# Side-chain choices in a minibinder against a Eubacterium minor capsid protein

The starting design is a 79-residue helical minibinder that lies across loops and strands of its target, a minor capsid protein from Eubacterium. Every structure and outcome here comes from computation, and none from experiment.

Target sequence: MENDLIAYIAEHVPALKDKIKPVYTSELEQPSMVYGTTPMTTGVVNQTQLNLKILAKDYDACKAMIDAVICALDMSSDMTYRLYRGIRFRATLAGGGEPVAPEAGGSEYFEATLYFIINWRKRNVTG

Starting binder: GGGGSDEEEDEESRESADDLALEALQKFPGDVDAAAQMLYRLYRNYAQKVKNDREELRLARRAYRYMMLALRRHAAAQQ

The two are predicted to dock like this:
Amino acid sequence: MENDLIAYIAEHVPALKDKIKPVYTSELEQPSMVYGTTPMTTGVVNQTQLNLKILAKDYDACKAMIDAVICALDMSSDMTYRLYRGIRFRATLAGGGEPVAPEAGGSEYFEATLYFIINWRKRNVTG
Amino acid sequence: GGGGSDEEEDEESRESADDLALEALQKFPGDVDAAAQMLYRLYRNYAQKVKNDREELRLARRAYRYMMLALRRHAAAQQ
Repeated sequence: MENDLIAYIAEHVPALKDKIKPVYTSELEQPSMVYGTTPMTTGVVNQTQLNLKILAKDYDACKAMIDAVICALDMSSDMTYRLYRGIRFRATLAGGGEPVAPEAGGSEYFEATLYFIINWRKRNVTG
Repeated sequence: GGGGSDEEEDEESRESADDLALEALQKFPGDVDAAAQMLYRLYRNYAQKVKNDREELRLARRAYRYMMLALRRHAAAQQ
């Protein structure tokens, strides 16, 4: 599930290909993205929160990456689930997306966090 | 079916409608009217987005009908 979602993002936001890491990275490559998931509900349709933290050198680069990720993932006005690899999913932007300046004495990156709610089911291969 | 156009597309539309109906009922447990309103708003927003595309509008209306049928079926099964 996570791997499928990350592969989907990398395919649709080429600037992030090979620059998406789980949970934490000490690498300071930019632009880059760190991801994490939190399960919310399980059932016939599973619901998972996807947290995406974007790292960029300046405000404009951060905003451009935010826009690209939202364009690739936000399905809030779509009447369909997307089939990708082993899952059927529908991603809805739930919040975030404001770049935060580096704190004093900290790293010199802009950060932004996007929150998506992923409604998903495992794809059945029998038909 | 196996054609690869109308029948395959229709089956995917029914499957998506089923997913969306379940999603709506899970978001508003015990409130079928709220779930119906969620699905109606989704349809209206999409229909406005594709209002200049006659074929997409026709498909959207069919998808909405499938969503309402699925909603009724799943709501009844909750008893």

Binder helix 1 presents acidic side chains to target Arg88, Arg90 and Arg121, and runs past target Tyr81, Val44 and Val45. Helix 2 covers the target loop from Ser77 to Met79. That methionine is surrounded by binder Leu20, Leu42, Tyr43 and Tyr46, along with Met67 from helix 3.

Each variant is built on and compared with the incumbent, the best design so far.

## 1. Ser16 to Val

Changing binder Ser16 to Val is predicted to be damaging, so the starting design stays. This helix 1 serine rests against target Thr80 and hydrogen-bonds to the backbone of Tyr81. A valine side chain cannot make that bond, a plausible cause, although the variant cannot be placed reliably on the target.

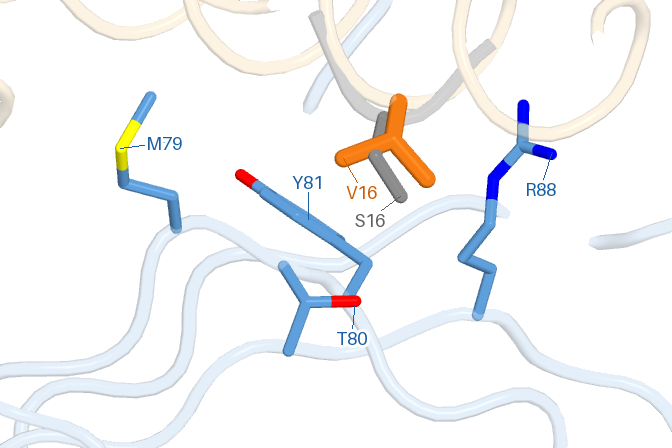
Binder Ser16 to Val, with the old side chain gray, the new one orange, and target Met79, Thr80, Tyr81 and Arg88 blue. Here and below, any dashes link polar atoms that lie close in one sampled model; the text goes by what most predictions agree on, which may be fewer bonds.

## 2. Leu42 to Gln

Binder Leu42 to Gln is expected to hurt badly and is dropped. From helix 2, the leucine lies against target Ser77, Asp78 and Met79. With glutamine, no dependable binding geometry emerges. A polar amide probably makes a poor lining for the hydrophobic enclosure around the methionine.

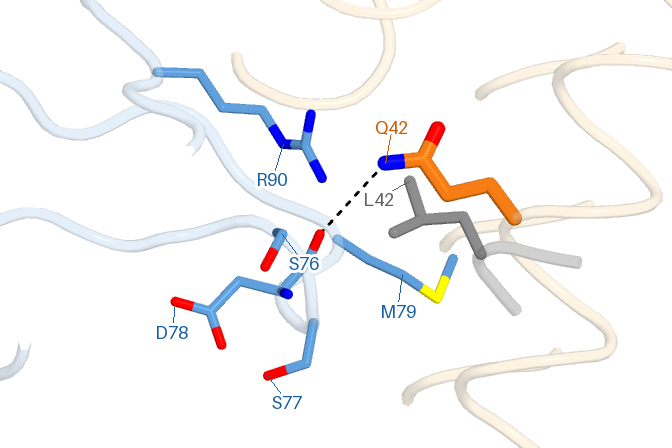
Binder Leu42 to Gln beside target Ser77, Asp78, Met79 and Arg90.

## 3. Leu42 to Lys

Binder Leu42 to Lys is predicted to be severely damaging and is discarded. The leucine's fit against the target loop gives way to an uncertain placement. Burying a charge beside target Met79 would be costly, and nearby target Arg90 might repel it too.

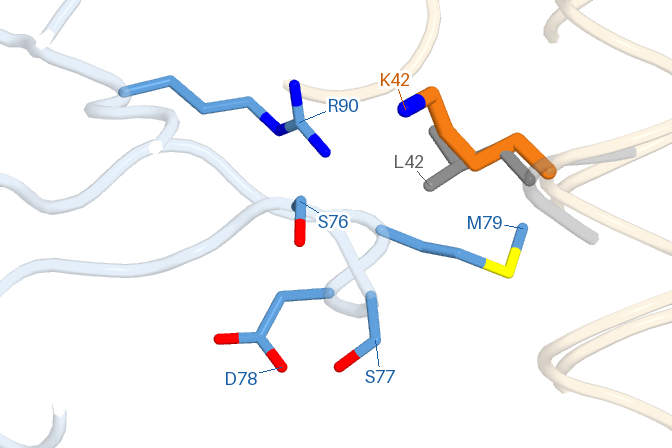
Binder Leu42 to Lys with target Ser76 through Met79 and Arg90.

## 4. Lys49 to Leu

Binder Lys49 to Leu is predicted to be tolerated, with no real gain, so the incumbent stands. The helix 2 lysine forms a salt bridge with target Asp78, whereas leucine finds no consistent partner. The bridge seems to contribute little, as is common for ion pairs that compete with water.

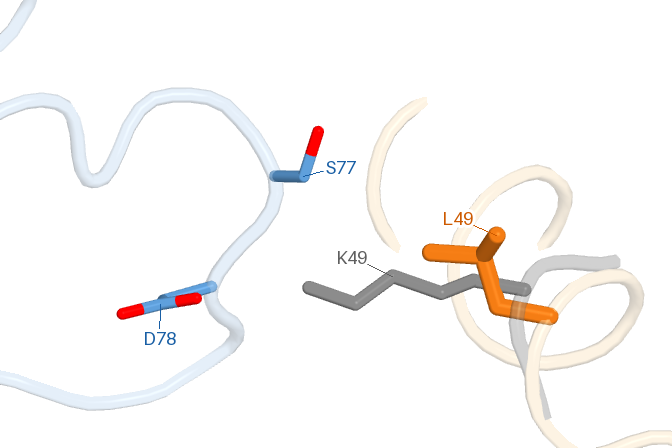
Binder Lys49 to Leu near target Ser77 and Asp78.

## 5. Leu42 to Phe

Binder Leu42 to Phe is expected to neither help nor hurt, and leucine is retained. The ring leans on target Arg90 instead of the Ser77 to Met79 loop. Binder Leu20 loses its contact with that arginine, while binder Gln26 gains contacts with target Val44 and Val45. Set beside glutamine and lysine, this suggests that nonpolar character matters more here than exact shape.

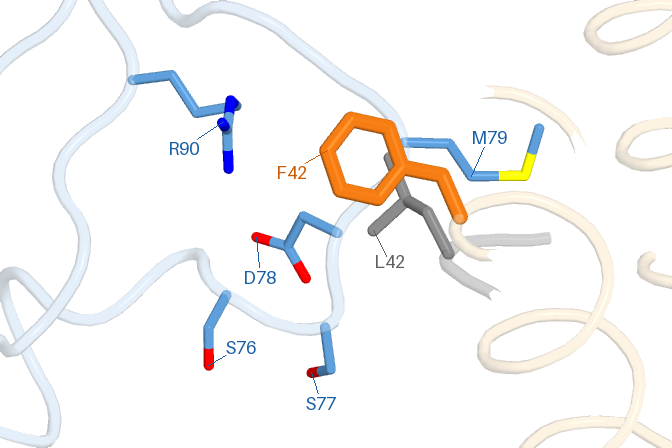
Binder Leu42 to Phe alongside target Ser77, Asp78, Met79 and Arg90.

## 6. Glu23 to Tyr and Gln26 to Ser

Combining binder Glu23 to Tyr with Gln26 to Ser is predicted to be very damaging, and neither is kept. On helix 1, Glu23 hydrogen-bonds to target Tyr81 and Asn119 and pairs with Arg90, while Gln26 bonds to the backbone of target Val45. The new pose is unreliable. Tyrosine lacks the charge and serine the reach, so either could contribute.

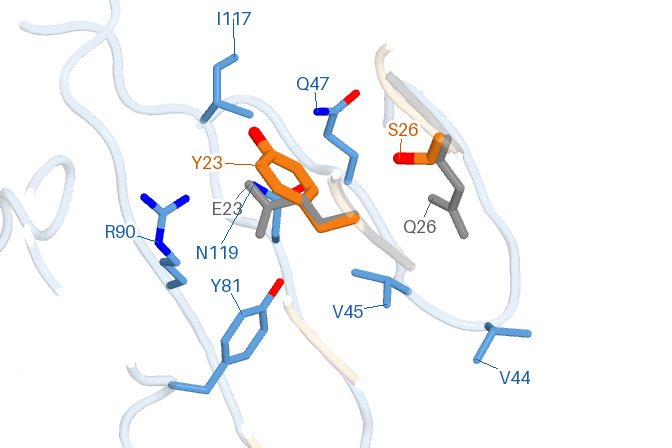
Binder Glu23 to Tyr and Gln26 to Ser, laid onto the earlier design's pose, with target Val45, Tyr81, Arg90 and Asn119.

## 7. Ser16 to Trp and Glu23 to Trp

Binder Ser16 to Trp plus Glu23 to Trp is expected to hurt greatly, leaving the incumbent in place. Both original side chains hydrogen-bond to target Tyr81, and the variant has no trustworthy docking arrangement. Bulky indoles may crowd these polar sites, but their separate effects are unknown.

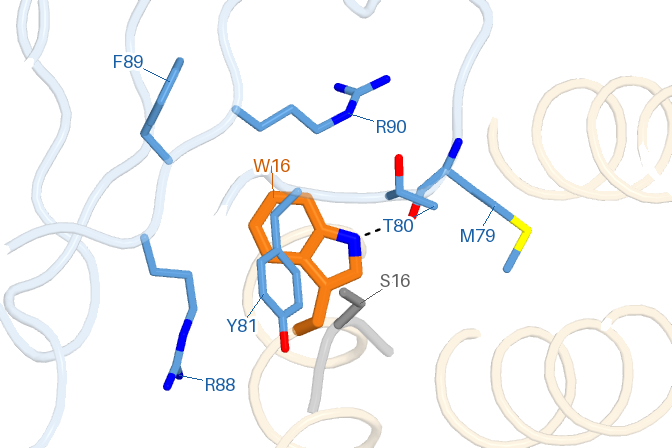
Binder Ser16 to Trp among target Met79, Thr80, Tyr81, Arg88 and Arg90.

## 8. Leu42 to Lys and Ala63 to Leu

Pairing binder Leu42 to Lys with Ala63 to Leu is predicted to be highly damaging, and the pair is dropped. Leu42 sits against target Met79, which Ala63 only grazes from helix 3, and the new contacts cannot be assigned. Lysine alone already carries a large penalty, so all we learn about Leu63 is that it offers no rescue.

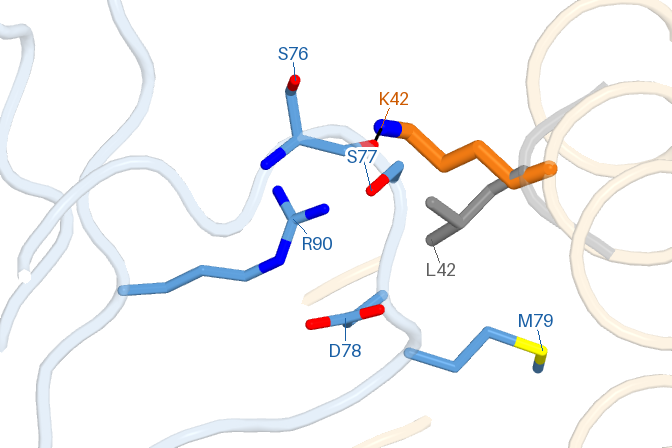
Binder Leu42 to Lys next to target Ser77, Asp78, Met79 and Arg90.

## 9. Glu23 to Tyr

On its own, binder Glu23 to Tyr is expected to hurt and is not adopted. The binder's position becomes uncertain, probably because a neutral ring cannot replace the carboxylate linking target Tyr81, Arg90 and Asn119. The setback is smaller than in variant 6, suggesting that Gln26 to Ser adds harm there.

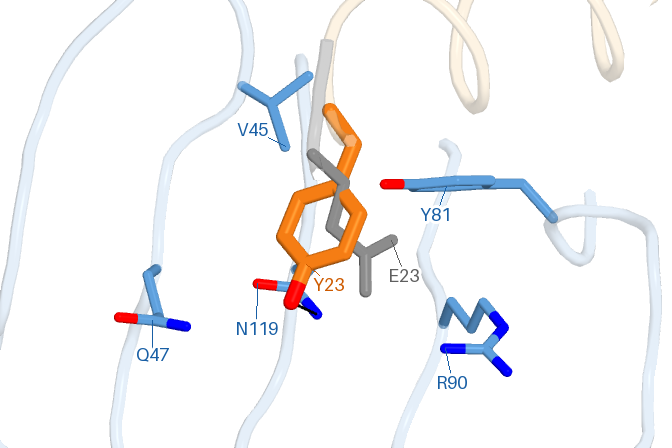
Binder Glu23 to Tyr facing target Tyr81, Arg90 and Asn119.

## 10. Asp18 to Trp and Tyr46 to Val

Binder Asp18 to Trp with Tyr46 to Val is predicted to be tolerated, roughly matching the incumbent without replacing it. Position 18, on helix 1, merely brushes target Arg121 either way. On helix 2, Val46 keeps the tyrosine's contact with target Met79 and adds Ser77 and Asp78, which binder Leu42 gives up. Binder Ala63 now meets the methionine, but binder Glu23 loses its salt bridge to target Arg90. Such gains and losses may cancel.

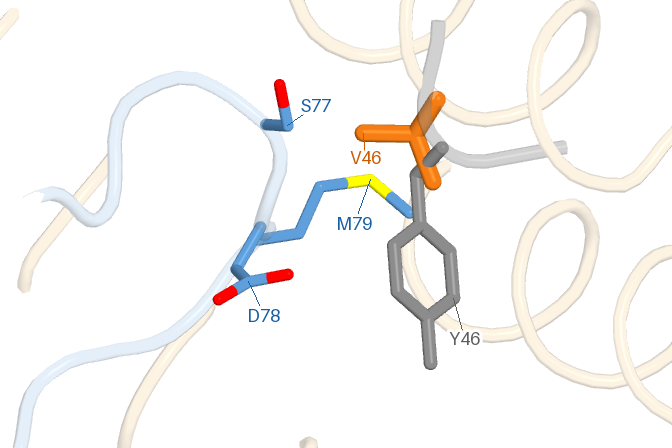
Binder Tyr46 to Val against target Ser77, Asp78 and Met79.

## 11. Ser16 to Asn and Leu20 to Phe

Binder Ser16 to Asn together with Leu20 to Phe is predicted to be advantageous, and this variant becomes the incumbent. Asn16 preserves the serine's hydrogen bond to the target Tyr81 backbone and also reaches the backbone of Met79. A turn along helix 1, Phe20 keeps the leucine's contacts with target Met79, Tyr81 and Arg90 and extends to Thr80.

Elsewhere, binder Glu11 and Glu12 gain salt bridges to target Arg123 and Arg88, respectively, while binder Glu23 loses its bridge and Leu42 some loop contact. Better backbone bonding and fuller packing are both plausible explanations, and neither substitution is tested alone.

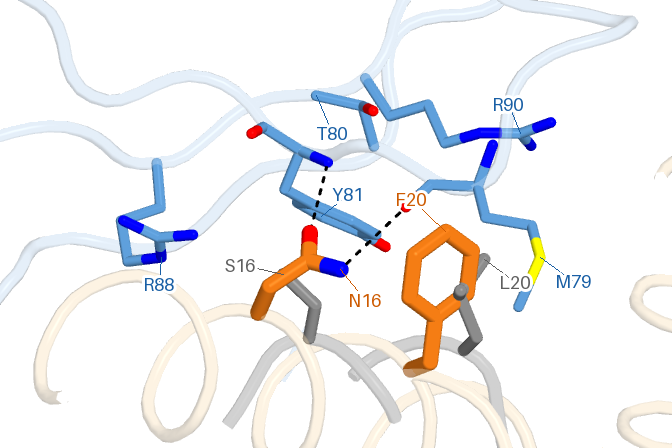
Binder Ser16 to Asn and Leu20 to Phe with target Met79, Thr80, Tyr81 and Arg90.

## 12. Gln26 to Ile and Asn45 to Arg

Binder Gln26 to Ile and Asn45 to Arg are jointly expected to help, and both carry forward. In the incumbent, Gln26 touches target Gly43 and bonds to the Val44 and Val45 backbone. Isoleucine instead nestles against target Thr41 and Val45, whose methyl groups suit it. On helix 2, Asn45 has no lasting contact, but the longer arginine hydrogen-bonds to the backbone of target Ser76, despite approaching the like charge of target Arg90.

Binder Glu23 recovers its salt bridge and Leu22 reaches target Val45, while the bridges from binder Glu11 and Glu12 disappear. The credit belongs to the pair.

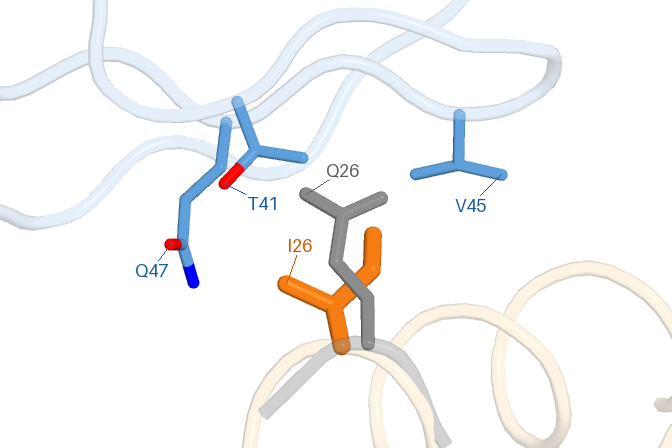
Binder Gln26 to Ile, with the old binder laid onto the new pose, near target Thr41, Val45 and Gln47.

## 13. Asp19 to Tyr and Glu23 to Gln

Binder Asp19 to Tyr with Glu23 to Gln is predicted to be strongly damaging and is rejected. Asp19 lies against target Tyr81 and bridges Arg88 and Arg121, while Glu23 pairs with target Arg90. The variant cannot be positioned with confidence. Removing negative charge opposite this arginine patch is the likely problem, though tyrosine's bulk could also matter.

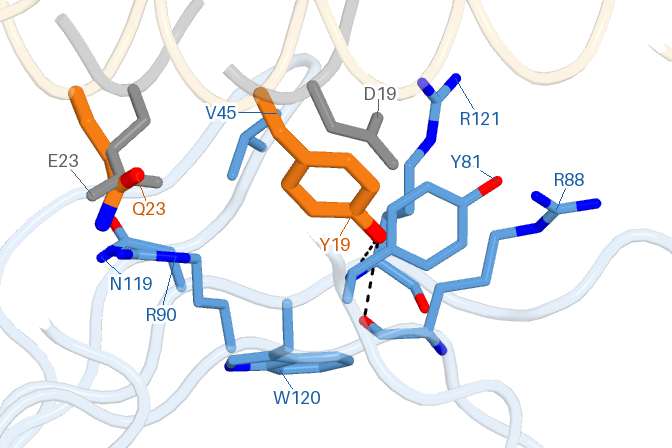
Binder Asp19 to Tyr and Glu23 to Gln opposite target Tyr81, Arg88, Arg90, Asn119 and Arg121.

## 14. Leu22 to Asp and Tyr43 to Gly

Changing binder Leu22 to Asp and Tyr43 to Gly is expected to hurt, so the incumbent holds. Leu22 covers target Val44 and Val45, but aspartate touches only Val45. Tyr43 flanks target Met79, which glycine hardly reaches. Both changes remove hydrophobic surface, and glycine may also destabilize helix 2, so the cause could lie at either site.

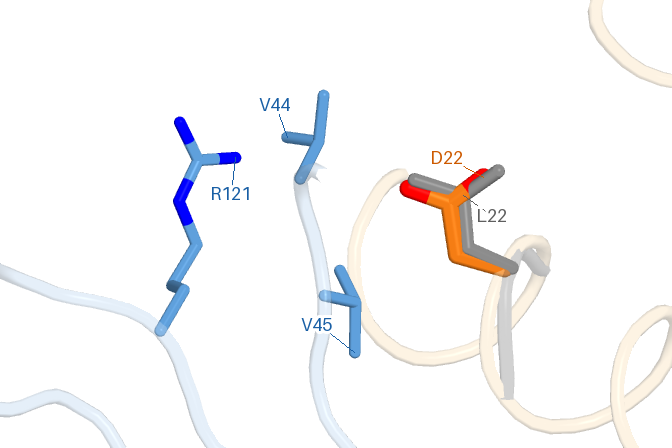
Binder Leu22 to Asp beside target Val44, Val45 and Arg121.

## 15. Phe20 to Tyr and Leu42 to Met

Binder Phe20 to Tyr plus Leu42 to Met is predicted to be severely damaging, and both are discarded. Phe20 spans target Met79 to Tyr81 and Arg90, and Leu42 meets target Ser77 and Met79. Without a credible new pose, the contacts cannot explain so large a penalty for conservative changes. A buried hydroxyl or a more flexible side chain might be responsible.

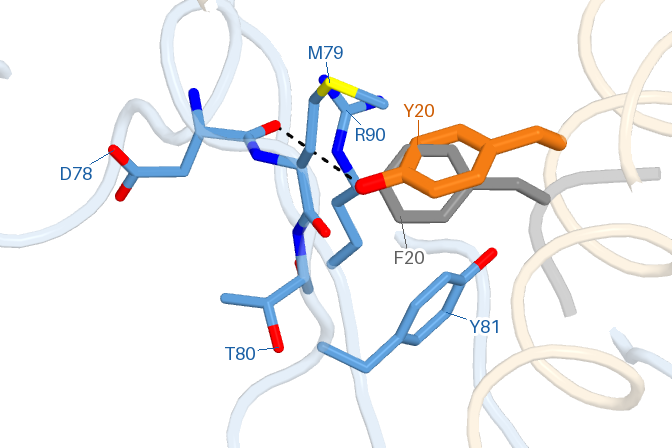
Binder Phe20 to Tyr with target Met79, Thr80, Tyr81 and Arg90.

## 16. Glu15 to Leu

Binder Glu15 to Leu is expected to hurt, and glutamate stays. On helix 1, leucine still touches target Arg88 but cannot form the original salt bridge, so the charge appears to matter. Compare variant 4, where trading a different bridging residue for leucine makes little difference.

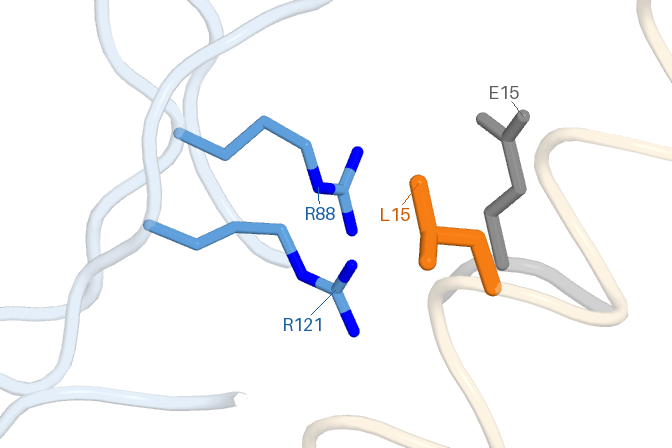
Binder Glu15 to Leu near target Arg88 and Arg121.

## 17. Lys27 to Asn

Binder Lys27 to Asn is predicted to be advantageous and gives the new incumbent. The helix 1 lysine has no persistent target partner, whereas asparagine hydrogen-bonds to Gln47 on a target strand. This amide pairing may explain the gain, and shedding a positive charge near an arginine-rich surface could contribute.

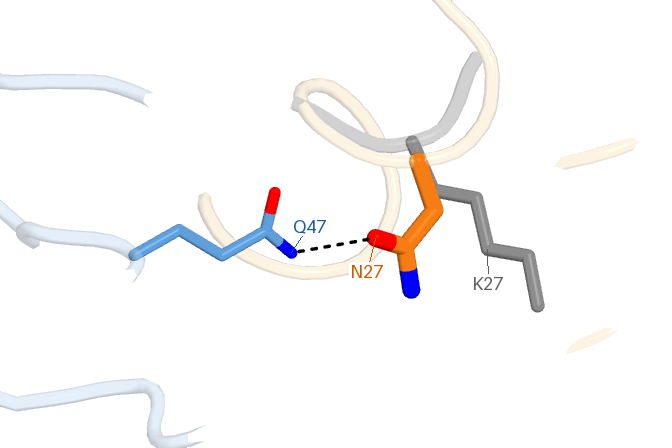
Binder Lys27 to Asn beside target Gln47.

## What this target wants from a binder

Variant 17 is the best design overall, predicted to be far better than the start and to have a confidently modelled interface. It carries Ser16 to Asn, Leu20 to Phe, Gln26 to Ile, Lys27 to Asn and Asn45 to Arg.

Final binder: GGGGSDEEEDEESRENADDFALEALINFPGDVDAAAQMLYRLYRRYAQKVKNDREELRLARRAYRYMMLALRRHAAAQQ

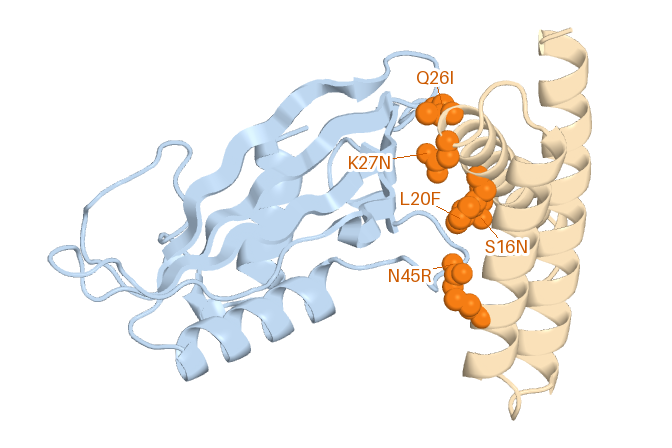
The whole final complex, with the target pale blue, the binder pale orange and side chains that differ from the start as orange spheres.

The predictions favor an acidic stripe along binder helix 1, with Glu15, Asp19 and Glu23 facing target Arg88, Arg121 and Arg90. They also favor a hydrophobic enclosure for target Met79, built from binder Phe20, Leu42, Tyr43, Tyr46 and Met67. In the starting design, position 42 accepts phenylalanine as well.

Around that core, the favored design puts nonpolar side chains at binder positions 22 and 26 against target Thr41, Val44 and Val45. It offers hydrogen bonds from Asn16 and Arg45 to the target's loop backbone, and from Asn27 to target Gln47. Of the retained substitutions, only Asn27 has support in isolation.

The predictions argue against glutamine or lysine at binder position 42, valine at 16, and replacing the acids at 15 or 23 with hydrophobic or aromatic residues. Paired substitutions also suggest caution about neutralizing Asp19, stripping hydrophobic bulk from 22 and 43, or assuming that similar side chains are interchangeable at 20 and 42. Positions 18, 46 and 49 look more forgiving, provided the acidic stripe and the methionine's nonpolar surroundings are preserved.